Shaping a nanobody against a DUF2262 domain

The chemical problem at this site was how to cover a surface that is both greasy and charged. The target, a DUF2262 domain-containing protein from Pseudonocardiaceae, presented leucines and valines among many acidic side chains and an arginine. Burying nonpolar groups is generally favorable, but burying a charge without a partner is costly, and here the two lay side by side.

The target sequence: MTITIPGFGELPPVDHTPDGVACWNTTAAGTSVSVLVEDPATTDDLDLPFIGSVLEDRERLLITAQLAVADHLREHPDYEAGAVADPEFTFHPGRDWLVRFAECRVPGFTELGIVVVFNGADVVGVDDLADVDLADD

The starting nanobody, 119 residues long: QVQLVESGGGLVQAGGSLRLSCAASGILFSDSPDGWYRQAPGKERELVAGIKDSQDSTYYADSVKGRFTISRDNAKNTVYLQMNSLKPEDTAVYYCAAYFLSRGIKKYWGQGTQVTVSS

Predicted complex (target, then binder):
């Protein structure tokens, strides 16, 4: 069943998902957006108006995310302002969401991209996905 | 539960080929970064190859460029590592890794598959 994000548009379901995982995604308007539910009991906690509000404000929120990355990497010798690109948005039930920058020009640290994690409008974490010490679970 | 099941490892002579597979449940490769790491005895685990974004852009460590190819079959929720022109230096346990892109980013590992390249 397609979902509709207010002010943004429709996201079709992803075919062939693993058992217990539902995903809707699109790259419409050059913006990669995914909605991911990994516990079917939480599907009713999807806040589509909230997702729509984030996407409406995405230019400002991407600047916030870029600043969080800059702060996270500020002591790295090769970091440059504007080093991150190719943002992809992932939304979860409630007000949890993230931006992954799939491209980062900092050699040796961000080969799989860097993630800025939000709750609501607040940055709650920055993670380098290639870091082998990232929490296992 | 997230489960990653690796297969395809083994013993091969230098110059040979192997293809590793990693099938996932409880996590969706098409919406998650994923990759192959390896760990040789006495060494730290290192990223060998990865798929970085929804458009399948890739990363390769310099030591394997031109020899290894990562790919993904989204219909099977499976990631592959094709390893050609294998060298004794490639001997390691190879691990599939996948990420749950939630508020608390989580990395999941497979059990590992041994690749042994003899001279």
């Amino acid at each position: 069943m397609t979902i509709t994000i207010p002010g943004f548009g429709e996201l079709p379901p992803v075919d062939h998902t693993p058992d217990g995982v539902a995903c809707w995604n699109t790259t419409a308007a050059g913006t990669s957006v995914s909605v991911l539910v990994e516990d079917p009991a939480t599907t009713d906690d999807l806040d589509l108006p909230f997702i729509g509000s984030v996407l409406e404000d995405r230019e400002r929120l991407l600047i916030t995310a870029q600043l969080a990355v800059a702060d996270h990497l500020r002591e790295h010798p090769d970091y440059e302002a504007g080093a991150v690109a190719d943002p992809e948005f992932t939304f979860h039930p409630g007000r949890d969401w993230l931006v992954r920058f799939a491209e980062c020009r900092v050699p040796g640290f961000t080969e799989l991209g860097i993630v800025v994690v939000f709750n609501g409008a607040d940055v709650v974490g920055v993670d380098d996905l290639a870091d082998v010490d990232l929490a296992d679970d | 539960q997230v489960q990653l099941v690796e297969s395809g490892g083994g013993l091969v002579q230098a110059g040979g080929s192997l293809r590793l597979s990693c099938a996932a449940s409880g996590i969706l490769f098409s919406d998650s970064p994923d990759g192959w790491y390896r760990q040789a005895p006495g060494k730290e685990r290192e990223l060998v190859a990865g798929i970085k974004d929804s458009q399948d852009s890739t990363y390769y460590a310099d030591s394997v460029k031109g020899r290894f190819t990562i790919s993904r079959d989204n219909a099977k929720n499976t990631v592959y590592l094709q390893m050609n022109s294998l060298k004794p230096e490639d001997t390691a346990v190879y691990y599939c890794a996948a990420y749950f892109l939630s508020r608390g980013i989580k990395k999941y590992w497979g059990q590992g598959t041994q690749v042994t390249v003899s001279s």

Residues are numbered sequentially along each chain, not by an antibody scheme. All structures were modelled, and each effect came from comparing predicted interfaces rather than from measurement. Every substitution was made in the nanobody, and each variant was built on and compared with the working design, the best one up to that point.

Variant 1. Asp31Leu + Ser54Asp was predicted to be a setback. In CDR1, Asp31 had rested against the target's Cys23, whereas leucine only grazed Cys23 and Asn25. In CDR2, Ser54 had hydrogen bonded to the target's Glu88 through both backbone and side chain, and aspartate found no lasting partner. Replacing a hydroxyl with a carboxylate next to a glutamate plausibly turned attraction into repulsion, although the two substitutions were not tested apart.

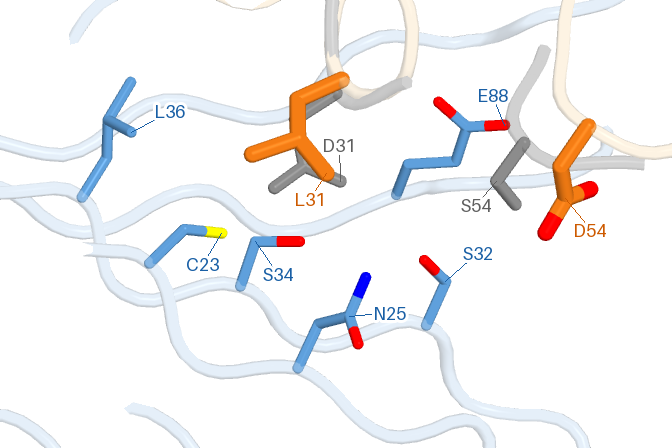
Asp31Leu + Ser54Asp near the target's Cys23, Asn25 and Glu88, with old side chains in gray, new ones in orange and target residues in blue. Throughout, dashed lines are the polar contacts of just the one model drawn; the discussion ignores those that don't recur across predictions.

Variant 2. The computed verdict on Pro33Phe + Gly50Ala was greatly reduced binding. Pro33 in CDR1 had lain against the target's Arg100 and Leu129, and Gly50 in CDR2 had just brushed its Leu112. The variant could not be placed on the target with confidence, so there were no new contacts to interpret. Both substitutions added bulk, which made crowding a reasonable guess, but either could have been responsible.

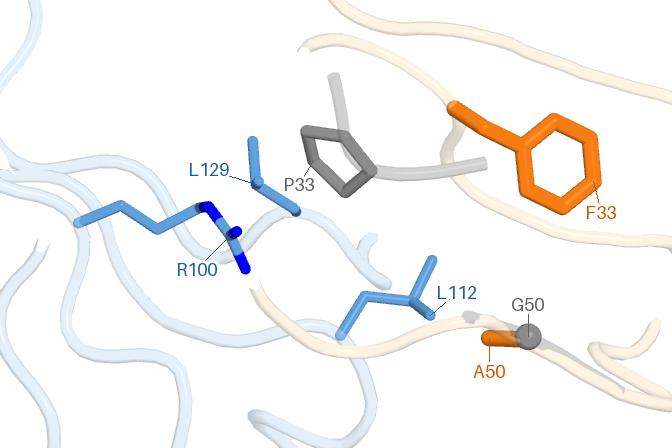
Pro33Phe + Gly50Ala, laid onto the earlier design's pose, with the target's Arg100, Leu112 and Leu129.

Variant 3. Modelling Leu28Thr + Lys52Ser suggested far poorer binding to the target. Leu28 in CDR1 had covered the target's Thr17, Pro18 and Cys23. Lys52 in CDR2 had formed a salt bridge with the target's Glu103, leaned on Leu112 and made a backbone hydrogen bond to Arg100. Again no reliable pose emerged. The short polar replacements probably gave up too much, in nonpolar surface at one position or reach and charge at the other.

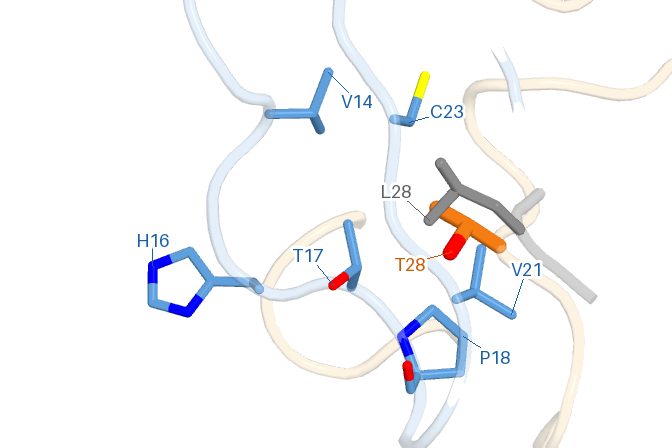
Leu28Thr, laid onto the earlier design's pose, with the target's Thr17, Pro18, Val21 and Cys23.

Variant 4. After Lys52Asp + Gln55Thr, predicted binding was sharply reduced, and the model settled on no dependable arrangement. Gln55 in CDR2 had held no persistent contact with the target, so suspicion fell mainly on position 52. Aspartate there would have set a negative charge where lysine had paired with the target's Glu103, though this variant did not isolate that effect.

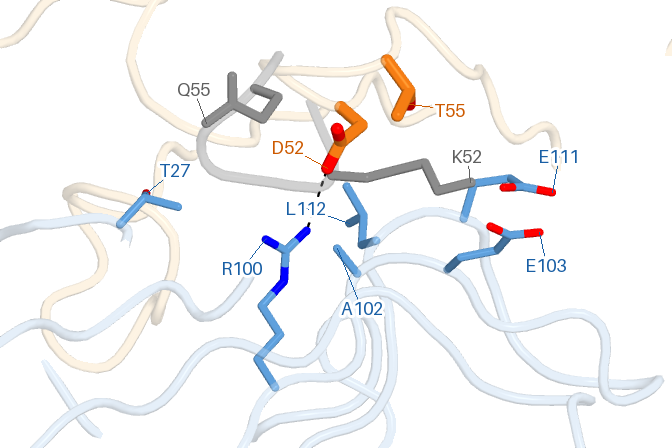
Lys52Asp + Gln55Thr with the target's Arg100, Glu103 and Leu112.

Variant 5. Lys52Tyr alone amounted to a predicted setback. Tyrosine preserved the backbone hydrogen bond to the target's Arg100 and the contact with Leu112, and it also touched Ala102. The salt bridge to Glu103 was gone, however, and the binder's Arg103 left the target's Val117. The likely lesson was that an aromatic ring could replace the packing of lysine's hydrocarbon stem but not its charged tip.

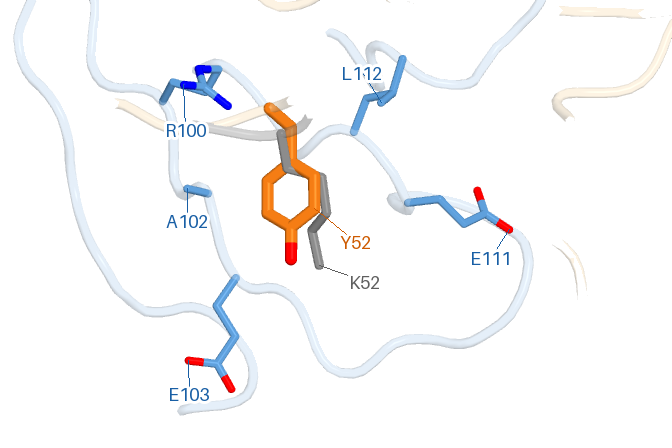
Lys52Tyr with the target's Arg100, Ala102, Glu103 and Leu112.

Variant 6. For Lys106Met + Lys107Tyr, the model's verdict was much weaker binding. These CDR3 lysines had held the target's acidic C-terminal stretch, Lys106 pairing with Asp137, and Lys107 lying on Leu134 while hydrogen bonding to the backbone of Asp131 and Ala135. Methionine made no stable contact, and tyrosine shifted to Leu129 and Val132. The binder's Tyr37 and Tyr99 also lost their hydrogen bonds to the target backbone. Removing positive charge seemed to have unsettled this whole region, with neither substitution separately accountable.

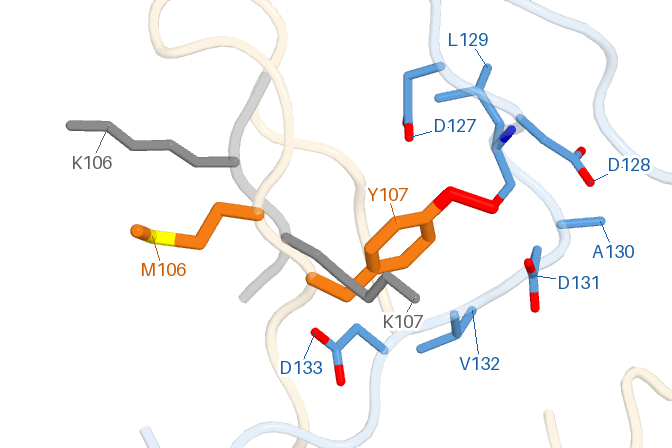
Lys106Met + Lys107Tyr with the target's Leu129, Ala130, Asp131 and Val132.

Variant 7. The calculation for Lys52Arg + Tyr59Pro pointed to poorer binding. Arginine kept the salt bridge to the target's Glu103, but hydrogen bonded to the backbone of Ala102 and gave up lysine's contacts with Arg100 and Leu112. Proline at 59 still touched the target's Glu111, as tyrosine had. Nearby, the binder's Asp53 gained a salt bridge with Arg100, while Ser54 lost its backbone hydrogen bond to Glu88. Either substitution might have shifted CDR2, and keeping the positive charge was not enough in this pair.

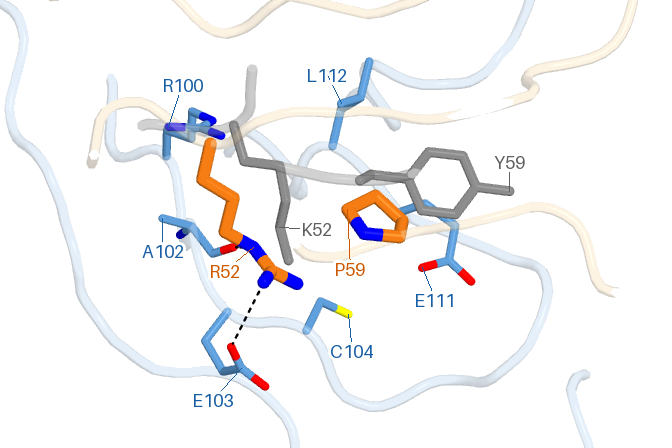
Lys52Arg + Tyr59Pro with the target's Arg100, Ala102, Glu103 and Glu111.

Variant 8. Expected binding after Gly50Arg + Tyr99His was greatly reduced. Where glycine had hardly met the target, arginine reached Glu111, Leu112 and the backbone of Ala102, but came close to the like charge of Arg100. The binder's Leu47 and Lys52 both lost hold of Leu112. In CDR3, histidine retained Tyr99's packing on the target's Leu112 and Leu129, without its Leu134 contact or its hydrogen bond to the Leu129 backbone. Crowding and repulsion at position 50 offered a plausible, unproven explanation.

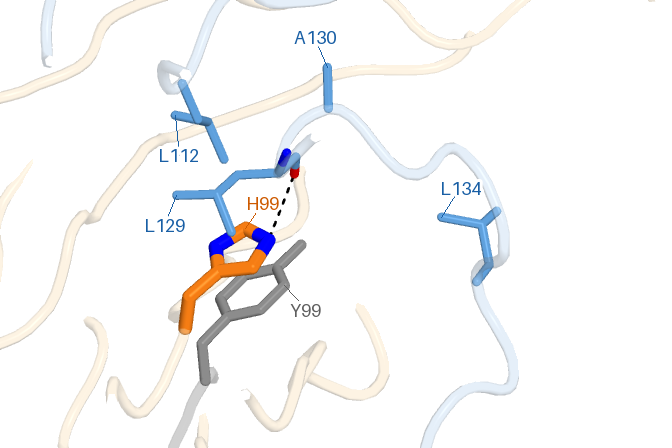
Tyr99His with the target's Leu112, Leu129 and Leu134.

Variant 9. Tyr99Ile came out as a predicted improvement. Of tyrosine's contacts, isoleucine kept only the packing on the target's Leu129, so the local picture did not explain the gain. Elsewhere in CDR3, Phe100 met the target's Leu36, Arg103 made a backbone hydrogen bond to Glu38, and Lys107 took over the bond to the Leu129 backbone, while some other packing lapsed. A compact aliphatic side chain may have let the loop settle better. This variant became the working design.

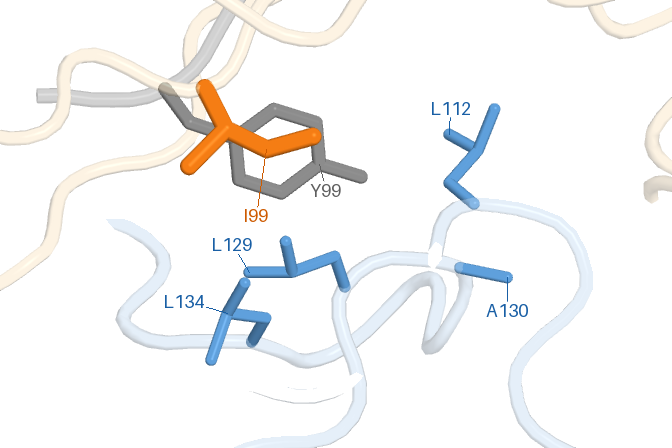
Tyr99Ile with the target's Leu112, Leu129 and Leu134.

Variant 10. The predicted verdict on Pro33Val + Ser57Arg was improved binding. In the working design, Pro33 had packed only on the target's Arg100, whereas valine also reached Leu112 and Leu129. Ser57 in CDR2 had lacked a regular partner, and arginine formed a salt bridge with the target's Asp86. The binder's Asp53 also ceased to sit close to that carboxylate. Better nonpolar filling and better charge matching could each have contributed, and both substitutions were carried forward.

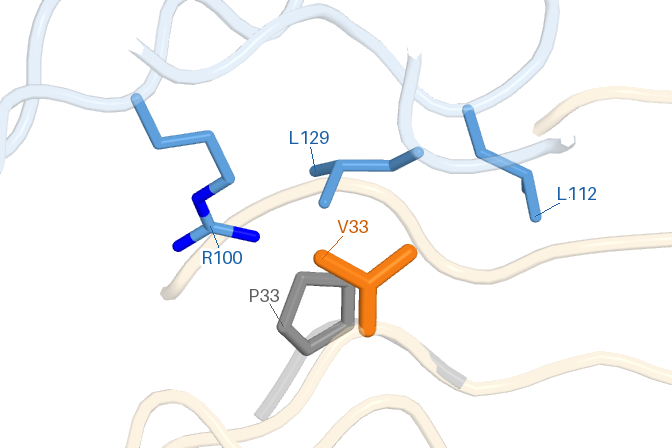
Pro33Val with the target's Arg100, Leu112 and Leu129.

Variant 11. Modelling Asp53Phe + Leu101Thr suggested poorer binding. Asp53 had sat near the like-charged Glu88 of the target, and phenylalanine removed that repulsion while packing on Ser34, Glu88 and Arg100. Yet the binder's neighboring Lys52 and Ser54 lost hydrogen bonds to Arg100 and Glu88, respectively. In CDR3, threonine touched the target's Leu98 but lacked leucine's packing on Arg100, and the backbone bonds from positions 101 and 103 to the target's His92 disappeared. Those losses apparently outweighed any electrostatic relief.

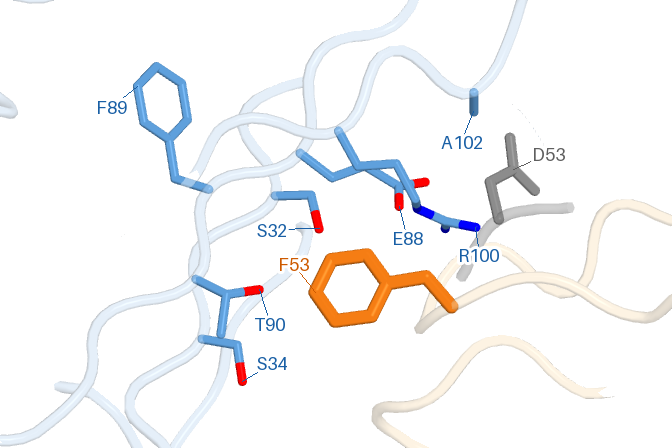
Asp53Phe with the target's Ser34, Glu88 and Arg100.

Variant 12. With Leu28Pro + Phe100Tyr, computed binding was improved. Proline kept leucine's contacts with the target's Pro18, Val21 and Cys23, dropping Thr17, and tyrosine lay on the target's Leu36 just as phenylalanine had. The binder's Lys107 gained a hydrogen bond to the backbone of Asp131, while Lys52 lost one to that of Ala102. These small shifts gave no clear reason for the result, although proline may have stiffened CDR1 usefully. The pair joined the working design.

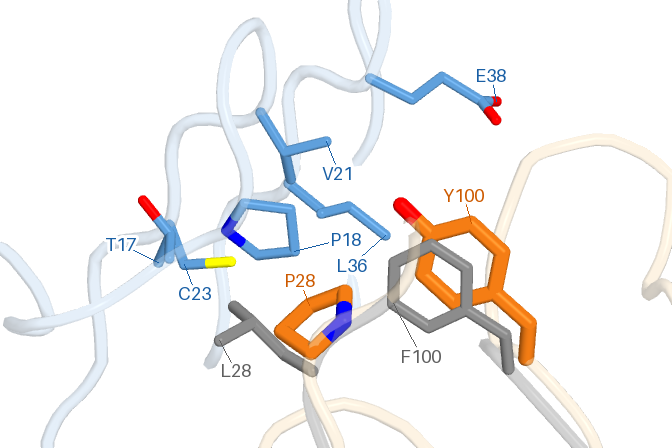
Leu28Pro + Phe100Tyr with the target's Pro18, Val21, Cys23 and Leu36.

Variant 13. Ser102Gly was, by prediction, a neutral change. Both serine and glycine at this CDR3 position only skimmed the target's Leu36, Glu38, His92 and Leu98. The binder's Tyr100 gained a hydrogen bond to Glu38, while its Arg103 and Ile105 lost packing on Asp96 and Leu98. The serine side chain seemed to contribute little, and the working design stayed as it was.

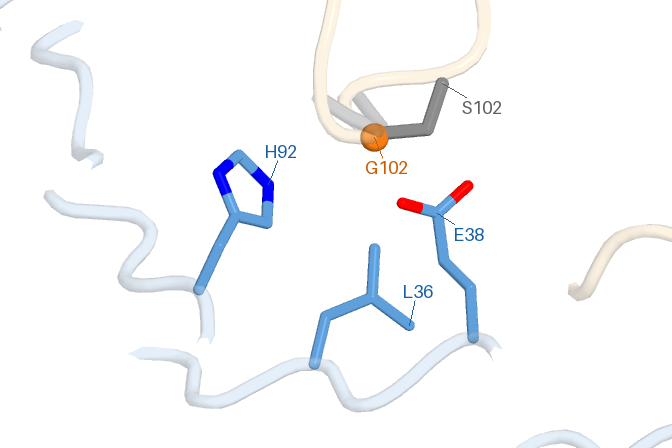
Ser102Gly with the target's Leu36, Glu38 and His92.

Variant 14. The modelled verdict on Ser30Thr + Lys106Arg was essentially unchanged binding. In CDR1, threonine packed on the target's Val14, which serine had scarcely reached. Lys106 by now paired with the target's Glu38, and arginine kept that salt bridge while also touching Asp136. The added contacts brought no evident benefit, and neither substitution was kept.

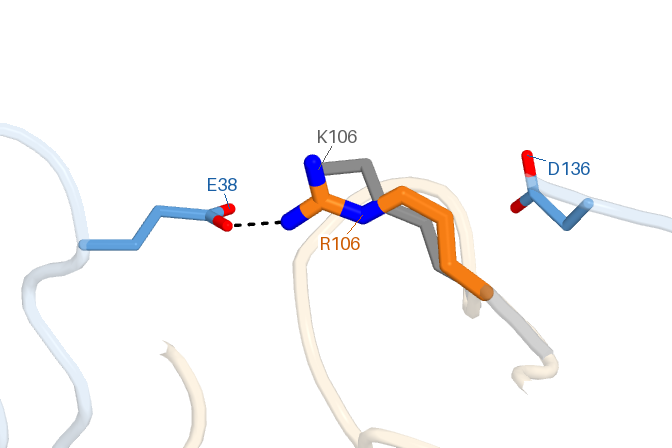
Lys106Arg with the target's Glu38 and Asp136.

Variant 15. The prediction for Tyr59Arg indicated poorer binding. Arginine preserved tyrosine's packing on the target's Glu111 and added a salt bridge to Glu103 and a hydrogen bond to the backbone of Ala102. However, the binder's Lys52 lost its own bridge to Glu103 and its backbone bond to Arg100, and Val33 came off Leu129. The new cation appeared to compete for a partner that was already well served.

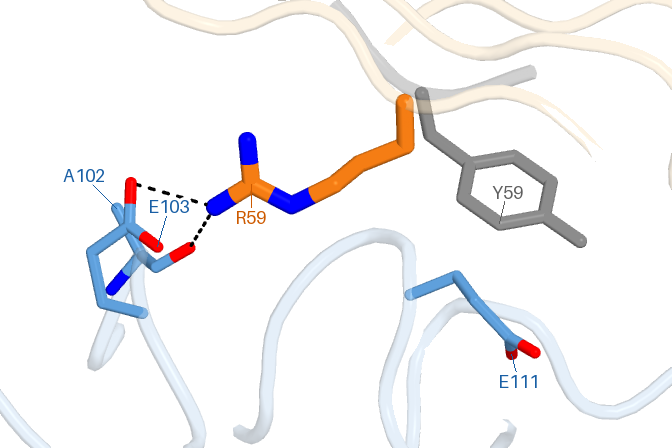
Tyr59Arg with the target's Ala102, Glu103 and Glu111.

Variant 16. Predicted binding after Lys106Arg alone was about the same. Arginine again maintained lysine's salt bridge to the target's Glu38, this time also resting on Asp137. Either cation seemed to suit the position, and lysine remained.

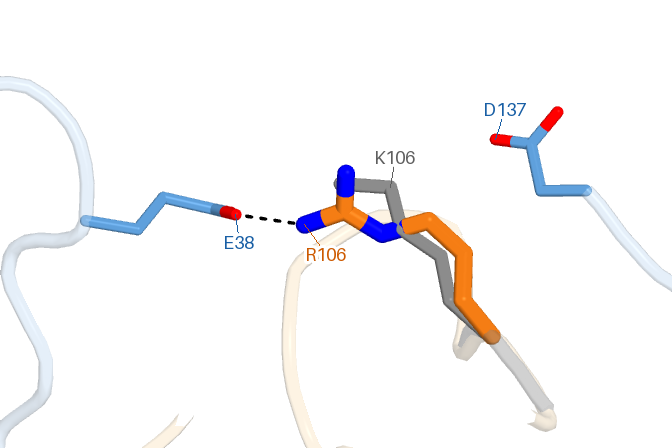
Lys106Arg with the target's Glu38 and Asp137.

The best design overall was therefore variant 12, which carried Leu28Pro + Pro33Val + Ser57Arg + Tyr99Ile + Phe100Tyr. Its interface was modelled with confidence, and it was predicted to bind far better than the starting nanobody.

The final sequence: QVQLVESGGGLVQAGGSLRLSCAASGIPFSDSVDGWYRQAPGKERELVAGIKDSQDRTYYADSVKGRFTISRDNAKNTVYLQMNSLKPEDTAVYYCAAIYLSRGIKKYWGQGTQVTVSS

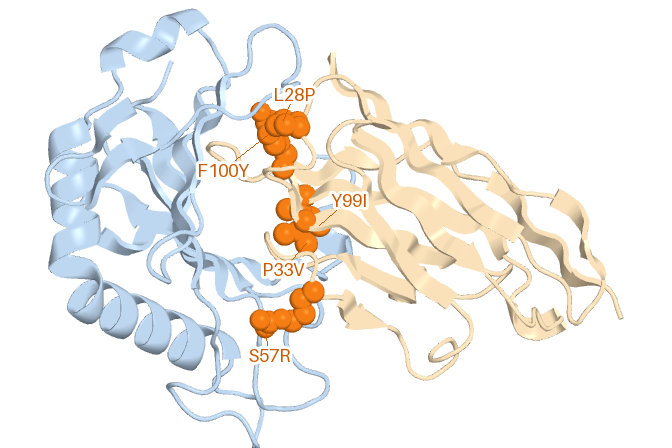
The whole final complex, with the target in pale blue, the binder in pale orange and the side chains that differ from the start as orange spheres.

For this target, the predictions favored compact nonpolar side chains on the greasy patches: the binder's Val33 and Ile99 at the target's Leu129, Val33 and Leu47 at Leu112, and Pro28 at Pro18, Val21 and Cys23. An aromatic ring at binder position 100 covered Leu36. Around these, they favored cations with suitable acidic partners, most clearly Lys52 at the target's Glu103, along with Arg57 at Asp86, Arg103 at Asp96, and lysine or arginine at 106 facing Glu38. Hydrogen bonds completed the interface, from the binder's Ser54 to Glu88, from the Leu101 and Arg103 backbone to His92, and from Tyr37 and Lys107 to the target backbone between Leu129 and Asp131.

The predictions argued against replacing Lys52 or adding a rival cation at 59. With less certainty, because the substitutions came in pairs, they also disfavored any enlargement of Gly50, a large ring at 33 or 53, an acid at 54, threonine at 101, and the loss of both positive charges at 106 and 107. Overall, they favored additions that left the existing salt bridges and hydrogen bonds of CDR2 largely in place.